# Mutating a minibinder against a Nocardia TetR family regulator

A tryptophan on one helix of the target, flanked by a valine, a glutamate and an arginine, marks this site on a TetR family transcriptional regulator from Nocardia. The binder was an 80-residue, three-helix protein. All structures and outcomes here were predicted by a structural model, and none was verified by measurement.

Target sequence: MSGWLADGRAELASERILDAVRALFIEKGVSGIGMAEVAEAAGCSRATLYRYFENRQALYVAFAGREARQVVERVWRDPARPAATDPADRLLDGLTALLAEVRKTPHLAVWFAADNAGIVAQLSNSSAVLDALAADFVSGFRPGLPTTAAQRVGQWVIRAMVSLLTLPGNGEDEERTMLRTFVLPFLLDERTVVE

Starting binder: SSEAEERARVLRKIKREAMARLKRLLREVEESGLPEADWFAKKIRHLMKRIRKAKTREEAERVVFGLNLAEAEVERAKAA

Backbone model:
């Protein structure tokens, strides 16, 4: 009983903390949040918060990783998106839909406001969690690629997506063209060499 | 320790459930007639290899992320 409950309570506290961060981002933006404020919103002690997240940056990296995984899964699983016969078009549709989903989700969109560009750049440069997520994403379309190579491709994809979220193109058609031209070739595998 | 036992139990559950889903998806792909069935099967077998090797909950959940995407890709390809 105690071991199971202890693990359950630890998991609930971690999830509660990240949910509290989500709510605070909507209310206050990303630069105005302190650790004491997070602990209060999550209903936990500051000691408990620091046990899970050493500092604000660790908290933000964990939040970004969880939210990035969830938004990619939500977009990919969305039954409302039209079917496409061409694998390249399906991937391009997915990436385009991912941009749109981030922009319409308040606790995600707030990261890409001009005032937060430095924070996003710092997170993108120093996050093993985001690198692993991106490598897993890349591996889905290039299953033969070694992990370190998938990480490099994933880092490029992250930079391209962050750039478009921070500095939007001239409408969705232009962004789709930029993705097709400069991102998609790095994500495609054997099925693109078949004529 | 009791904490380590619970982590091991959770990991085993995730791995069993993921493997069951992967086997089902592989059969679906092999029976699908899709032009890219071989490419999907390669991806699914790679995920099966990874889930068998997973030693931590984090590693297993990363495989589940890939599995969730693969299921969605197969579903969209079949609907086309």
């Amino acid at each position: 009983m105690s071991g199971w409950l202890a693990d359950g309570r630890a998991e609930l506290a971690s999830e509660r903390i990240l949910d509290a961060v989500r709510a605070l981002f909507i209310e206050k933006g990303v630069s105005g949040i302190g650790m004491a404020e997070v602990a209060e919103a999550a209903g936990c002690s500051r000691a408990t918060l620091y046990r899970y997240f050493e500092n604000r940056q660790a908290l933000y990296v964990a939040f970004a990783g969880r939210e990035a995984r969830q938004v990619v899964e939500r977009v990919w699983r969305d039954p409302a998106r039209p079917a496409a016969t061409d694998p390249a078009d399906r991937l391009l549709d997915g990436l385009t839909a991912l941009l749109a989903e981030v922009r319409k989700t308040p606790h995600l969109a707030v990261w890409f406001a001009a005032d937060n560009a430095g924070i996003v750049a710092q997170l993108s440069n120093s996050s093993a969690v985001l690198d692993a997520l991106a490598a897993d994403f890349v591996s889905g379309f290039r299953p033969g690629l070694p992990t370190t190579a998938a990480q490099r491709v994933g880092q490029w994809v992250i930079r391209a997506m962050v750039s478009l979220l921070t500095l939007p193109g001239n409408g969705e058609d232009e962004e789709r063209t930029m993705l097709r031209t400069f991102v998609l070739p790095f994500l495609l595998d054997e099925r693109t060499v078949v004529e | 320790s009791s904490e380590a036992e619970e982590r091991a139990r959770v990991l085993r559950k995730i791995k069993r459930e993921a493997m069951a889903r992967l086997k089902r998806l592989l059969r679906e792909v092999e029976e699908s007639g899709l032009p890219e069935a071989d490419w999907f099967a390669k991806k699914i077998r790679h995920l099966m290899k990874r889930i068998r090797k997973a030693k931590t909950r984090e590693e297993a959940e990363r495989v589940v992320f890939g599995l969730n995407l693969a299921e969605a890709e197969v579903e969209r390809a079949k609907a086309a």

Each design was made from, and compared with, the best so far, called the parent sequence. Residues belong to the binder unless labelled as the target's.

## F65N, R76Q and A77Y

All three mutations lay in helix 3. F65 packed against target R69, V72, E73, L133, D136 and F137. R76 hydrogen-bonded to the backbone of target W76, D78 and R81, while A77 grazed target R90.

This design was predicted to be a far weaker hit than the parent sequence. No reliable pose emerged. Losing both a broad aromatic contact and arginine's reach could explain that.

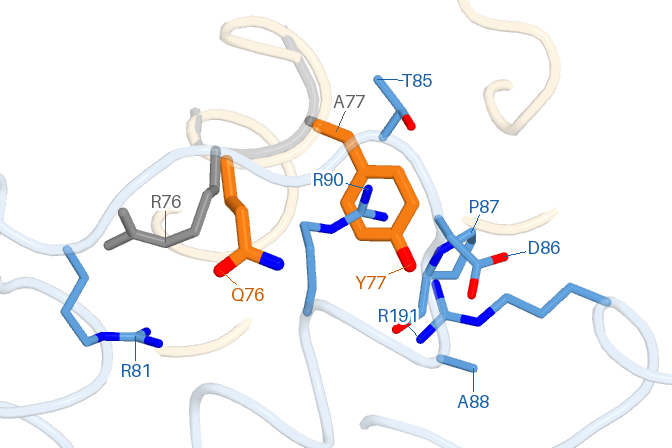
R76Q and A77Y laid onto the parent's pose near target R81, P87 and R90, with old side chains gray, new ones orange and target residues blue. Dashes in these pictures mark polar contacts in a single prediction; only those that persist from model to model count as bonds in the text.

## R7A, K43R and R62K

R7 in helix 1 brushed target D7, and K43 in helix 2 rested on target G140. R62 in helix 3 lay against target A132 and formed a salt bridge with target D136.

The predicted hold on the target became much looser, with no trustworthy pose. Two mutations conserved charge, so side-chain shape may have mattered, but the contacts did not settle the cause.

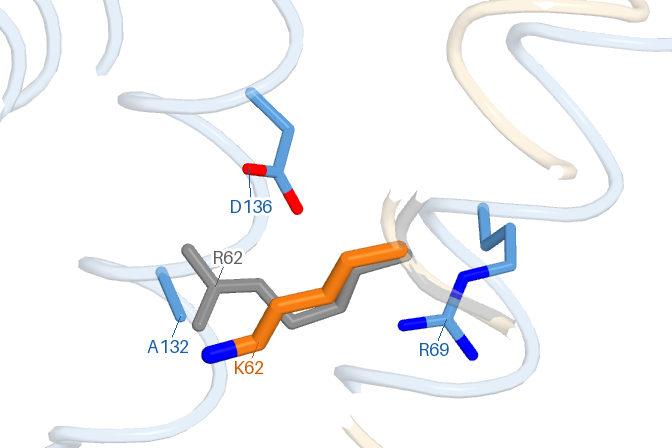
R62K laid onto the parent's pose beside target R69, A132 and D136.

## R62K, N68E and A77D

Besides R62, which paired with target D136, and the peripheral A77, this design changed N68, a helix 3 residue hydrogen-bonded to target E73 and R77.

Modelled recognition of the target was far poorer, and the binder could not be placed with confidence. Glutamate at 68 may have been repelled by target E73.

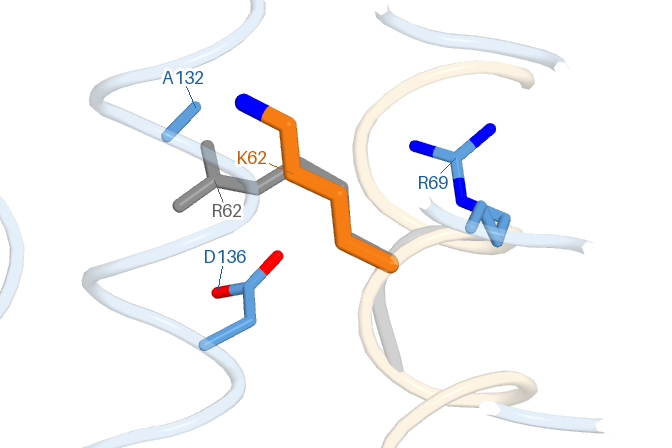
R62K in this design, superposed on the parent's pose near target A132 and D136.

## K43Q and L69K

K43 contacted target G140, while L69 in helix 3 nestled against target V72, W76 and F137.

With these mutations, predicted binding went down sharply, leaving no dependable pose. Lysine would bring a charge into a hydrophobic patch, making L69K the likelier cause.

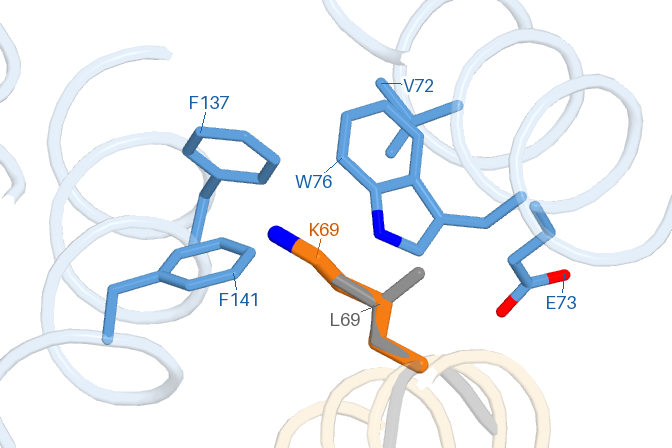
L69K laid onto the parent's pose among target V72, W76 and F137.

## R50F, R62M and A77Y

R50 in helix 2 and R62 both formed salt bridges with target D136. A77 lay at the edge of target R90.

Given these mutations, the model expected greatly diminished binding and offered no convincing pose. Neither replacement for the arginines could pair with the aspartate, a plausible reason.

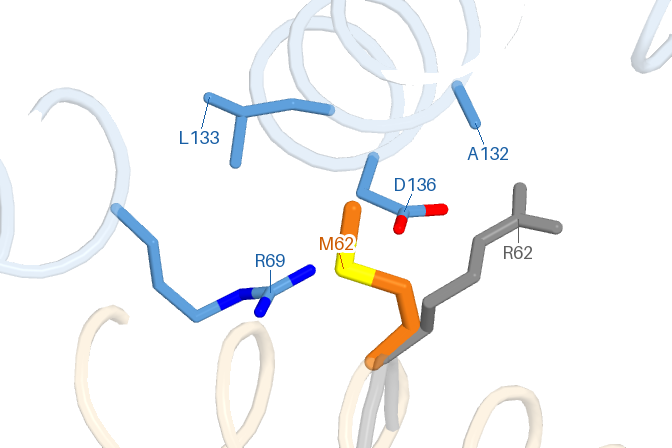
R62M laid onto the parent's pose near target A132, L133 and D136.

## E6D and F65N

E6 in helix 1 touched the like-charged target D7, and F65 bridged the target helices carrying V72 and F137.

The design was a far weaker predicted hit, without a credible pose. E6D was chemically mild, so suspicion fell on the small, polar asparagine replacing a well-packed ring.

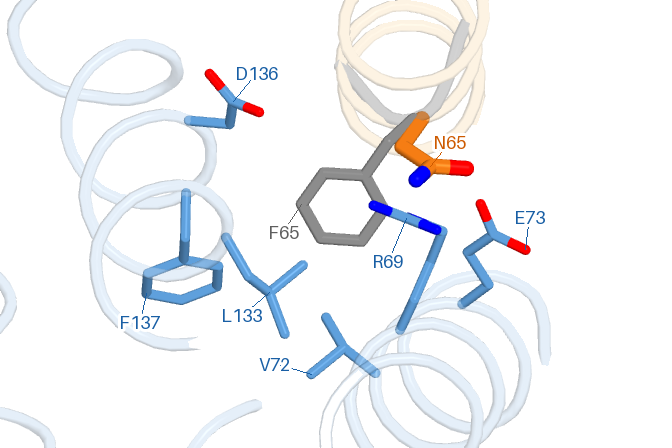
F65N laid onto the parent's pose by target V72, L133 and F137.

## E36W and F65M

E36, in the loop before helix 2, lay on target P87 and formed a salt bridge with target R90. F65 covered the patch around target L133.

The computed hold was much looser, and the pose uncertain. Methionine preserved hydrophobicity but lacked a flat ring, while tryptophan removed a charge pair. Either could have been responsible.

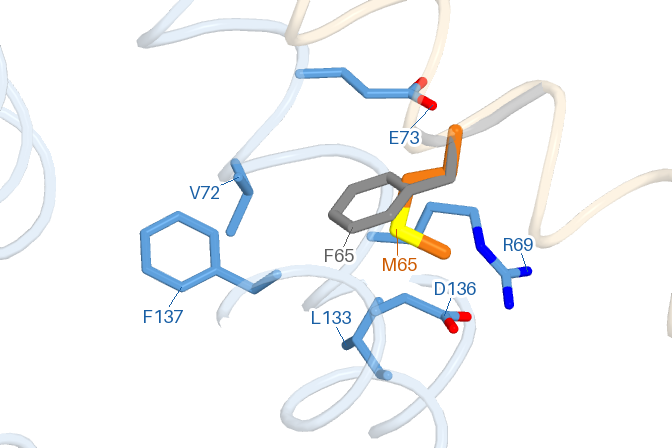
F65M laid onto the parent's pose by target V72, L133 and F137.

## F40V, K43G and L69Y

F40 in helix 2 just reached target R90, K43 met target G140, and L69 sat against target V72, W76 and F137.

Predicted recognition was much poorer, with no reliable placement. Tyrosine may have been too large for leucine's space, and glycine and valine may have destabilized helix 2.

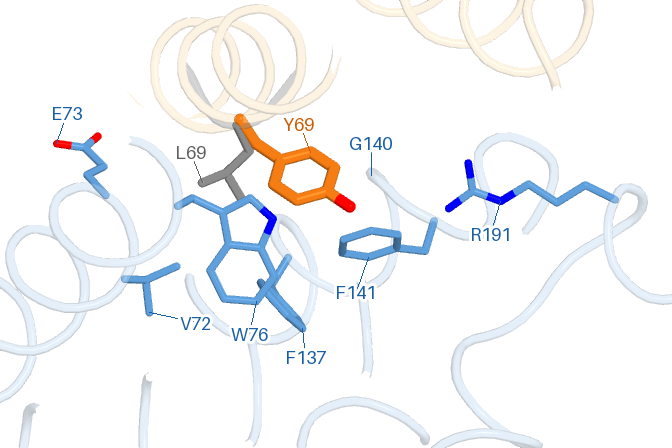
L69Y laid onto the parent's pose near target W76, F137 and F141.

## V10I and K43Q

V10 in helix 1 had no lasting contact with the target, and K43 lay against target G140.

With this pair, predicted binding went up greatly, and the design became the parent sequence. Q43 hydrogen-bonded to the backbone of target G140 and packed against target P143, while I10 stayed off the interface. R76 gained a backbone-to-backbone hydrogen bond with target A84 and lost its bond to the backbone of target W76.

A neutral amide may have suited the exposed backbone at the end of that target helix, although V10I could have contributed. The result also pointed further toward L69K as the problem in the earlier K43Q design.

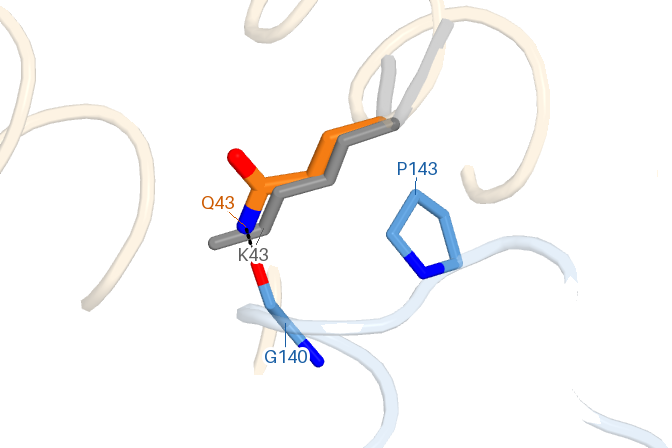
K43Q beside target G140 and P143.

## K13M, I44T and H46I

K13 in helix 1 and I44 in helix 2 made no steady target contact. H46, also in helix 2, only skimmed target P143.

The model expected improved binding, and these mutations were carried forward into a new parent sequence. I46 packed against target P143, as W39 now did, while M13 and T44 remained off the interface. R76 regained its bond to the backbone of target W76, and E71 lost a salt bridge with target R77. Hydrophobic cover of the proline ring may have helped, but no mutation was tested alone.

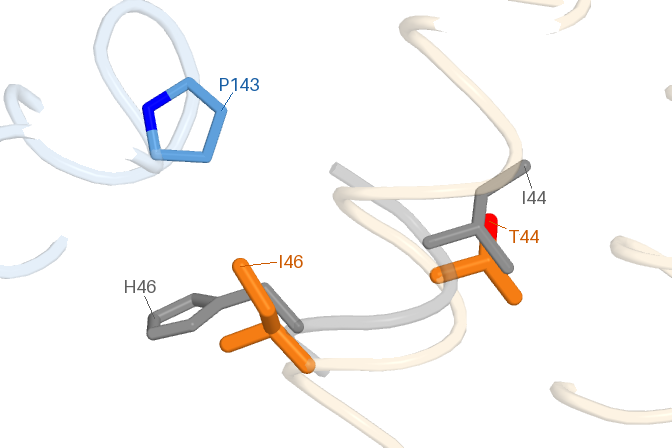
H46I and I44T, with target P143.

## E36F, R76L and A77Q

E36 paired with target R90, R76 bonded to the backbone of target W76, D78 and R81, and A77 lightly touched target A84, T85 and R90.

This was predicted to be a far weaker hit, and its pose was doubtful. Phenylalanine and leucine side chains could make none of those polar interactions, which probably contributed.

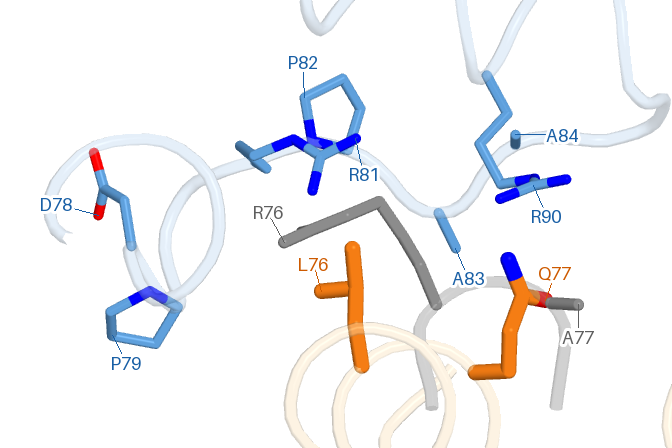
R76L and A77Q near target D78, R81, A84 and R90.

## W39K, N68Q and R76D

W39 in helix 2 packed against target F141 and P143 and hydrogen-bonded to target D189. N68 bonded to target E73, and R76 lay along the target loop containing R81.

The modelled hold loosened greatly, and no pose was dependable. Lysine gave up aromatic packing, and aspartate could not replace arginine as a hydrogen-bond donor, so either might account for it.

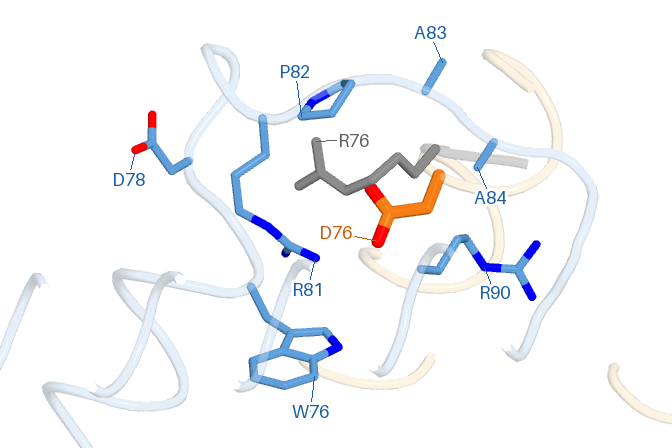
R76D laid onto the parent's pose by target W76, D78 and R81.

## E36D and F65H

E36 formed its salt bridge with target R90, and F65 lay across target V72, L133 and F137.

Computed recognition was far poorer, with no confident placement. Histidine kept a ring, but a smaller, more polar one, and aspartate may have been too short for the salt bridge.

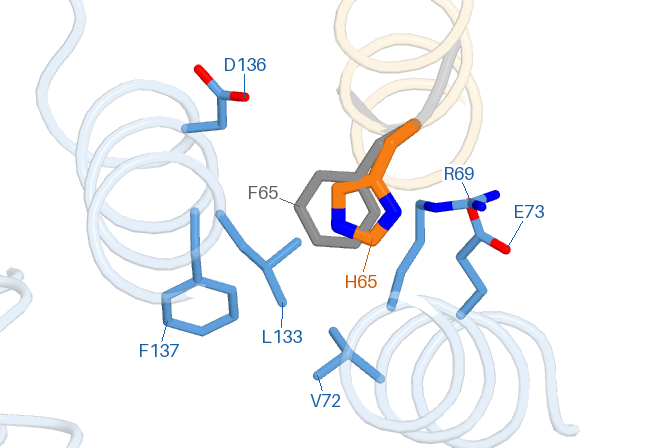
F65H laid onto the parent's pose by target V72, L133 and F137.

## E36Q, W39V and F65N

E36 paired with target R90, W39 covered target F141 and P143, and F65 occupied the patch by target F137.

Predicted binding went down steeply, and no trustworthy pose remained. Removing two aromatic side chains and a charge probably stripped away too much of the interface.

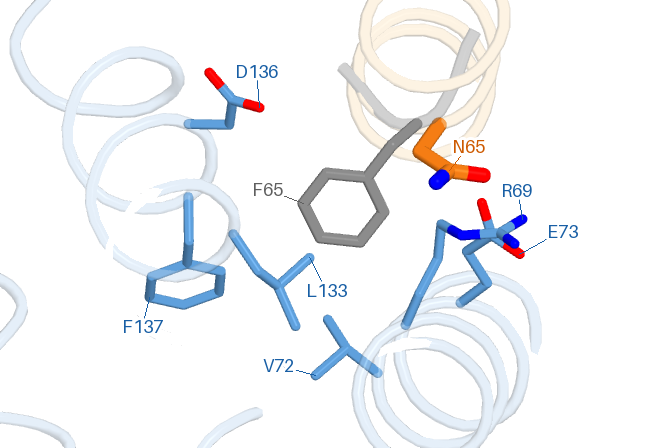
F65N in this design, superposed on the parent's pose near target L133 and F137.

## I10V, R21T and R62D

I10 was off the interface, R21 in helix 1 sat near the like-charged target R77, and R62 paired with target D136.

The model expected greatly diminished binding. The binder adopted a different pose, in which D62 hydrogen-bonded to target T147 and its backbone, and neither V10 nor T21 made steady contact. Repulsion between D62 and target D136 may have disfavored the original arrangement.

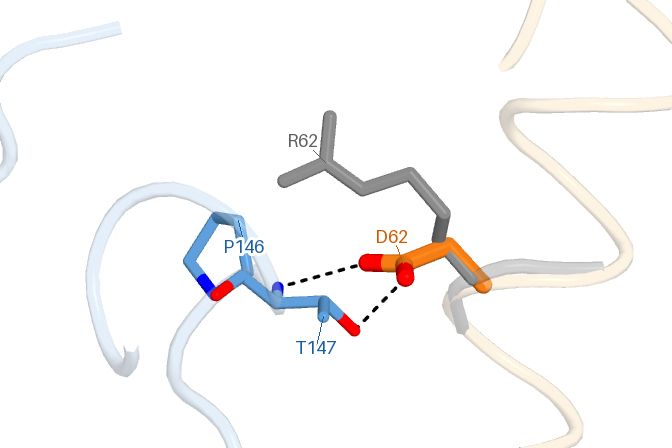
R62D near target P146 and T147, with the parent binder laid onto the new pose.

## Q43Y, N68Q and L69M

Q43 rested on target G140, N68 bonded to target E73, and L69 packed against target V72, W76 and F137.

The design was a far weaker predicted hit and lacked a reliable pose. Each replacement was longer, so crowding was possible, but the contacts did not identify a cause.

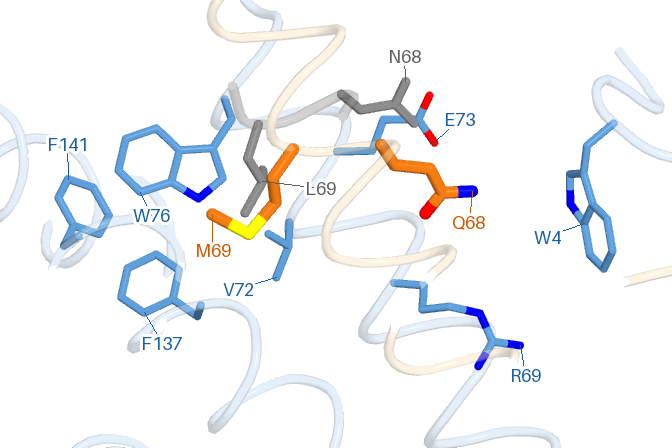
L69M and N68Q near target V72, E73, W76 and F137.

## What this target wants from a binder

The best design carried V10I, K13M, K43Q, I44T and H46I. It was predicted to bind far better than the starting binder, with a confidently modelled interface.

Final binder: SSEAEERARILRMIKREAMARLKRLLREVEESGLPEADWFAKQTRILMKRIRKAKTREEAERVVFGLNLAEAEVERAKAA

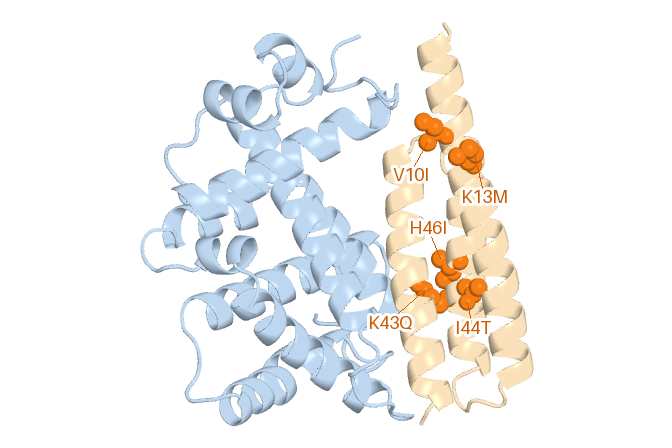
The final complex, with the target pale blue, the binder pale orange and side chains that differ from the start as orange spheres.

The predictions favored keeping the hydrophobic core of the helix 3 interface: phenylalanine at 65 and leucine at 69, against target V72 and F137 and their neighbors. Around it, they favored arginines at 50 and 62 for target D136, asparagine at 68 for target E73, glutamate at 36 for target R90, and arginine at 76 for the backbone of target W76, D78 and R81. E73, never mutated, also engaged target W76 and R90.

Both predicted gains included helix 2 mutations near target G140 and P143. The favored combination there was tryptophan at 39, glutamine at 43 and isoleucine at 46, although Q43's hydrogen bond did not persist in the final model.

The predictions argued against polar or charged residues at 65 and 69, an acid facing target D136, and loss of the arginine at 76. Even conservative replacements at 62, 65, 68 and 69 appeared only in designs that fared far worse. Every design combined mutations, however, so these position-by-position preferences remained inferences.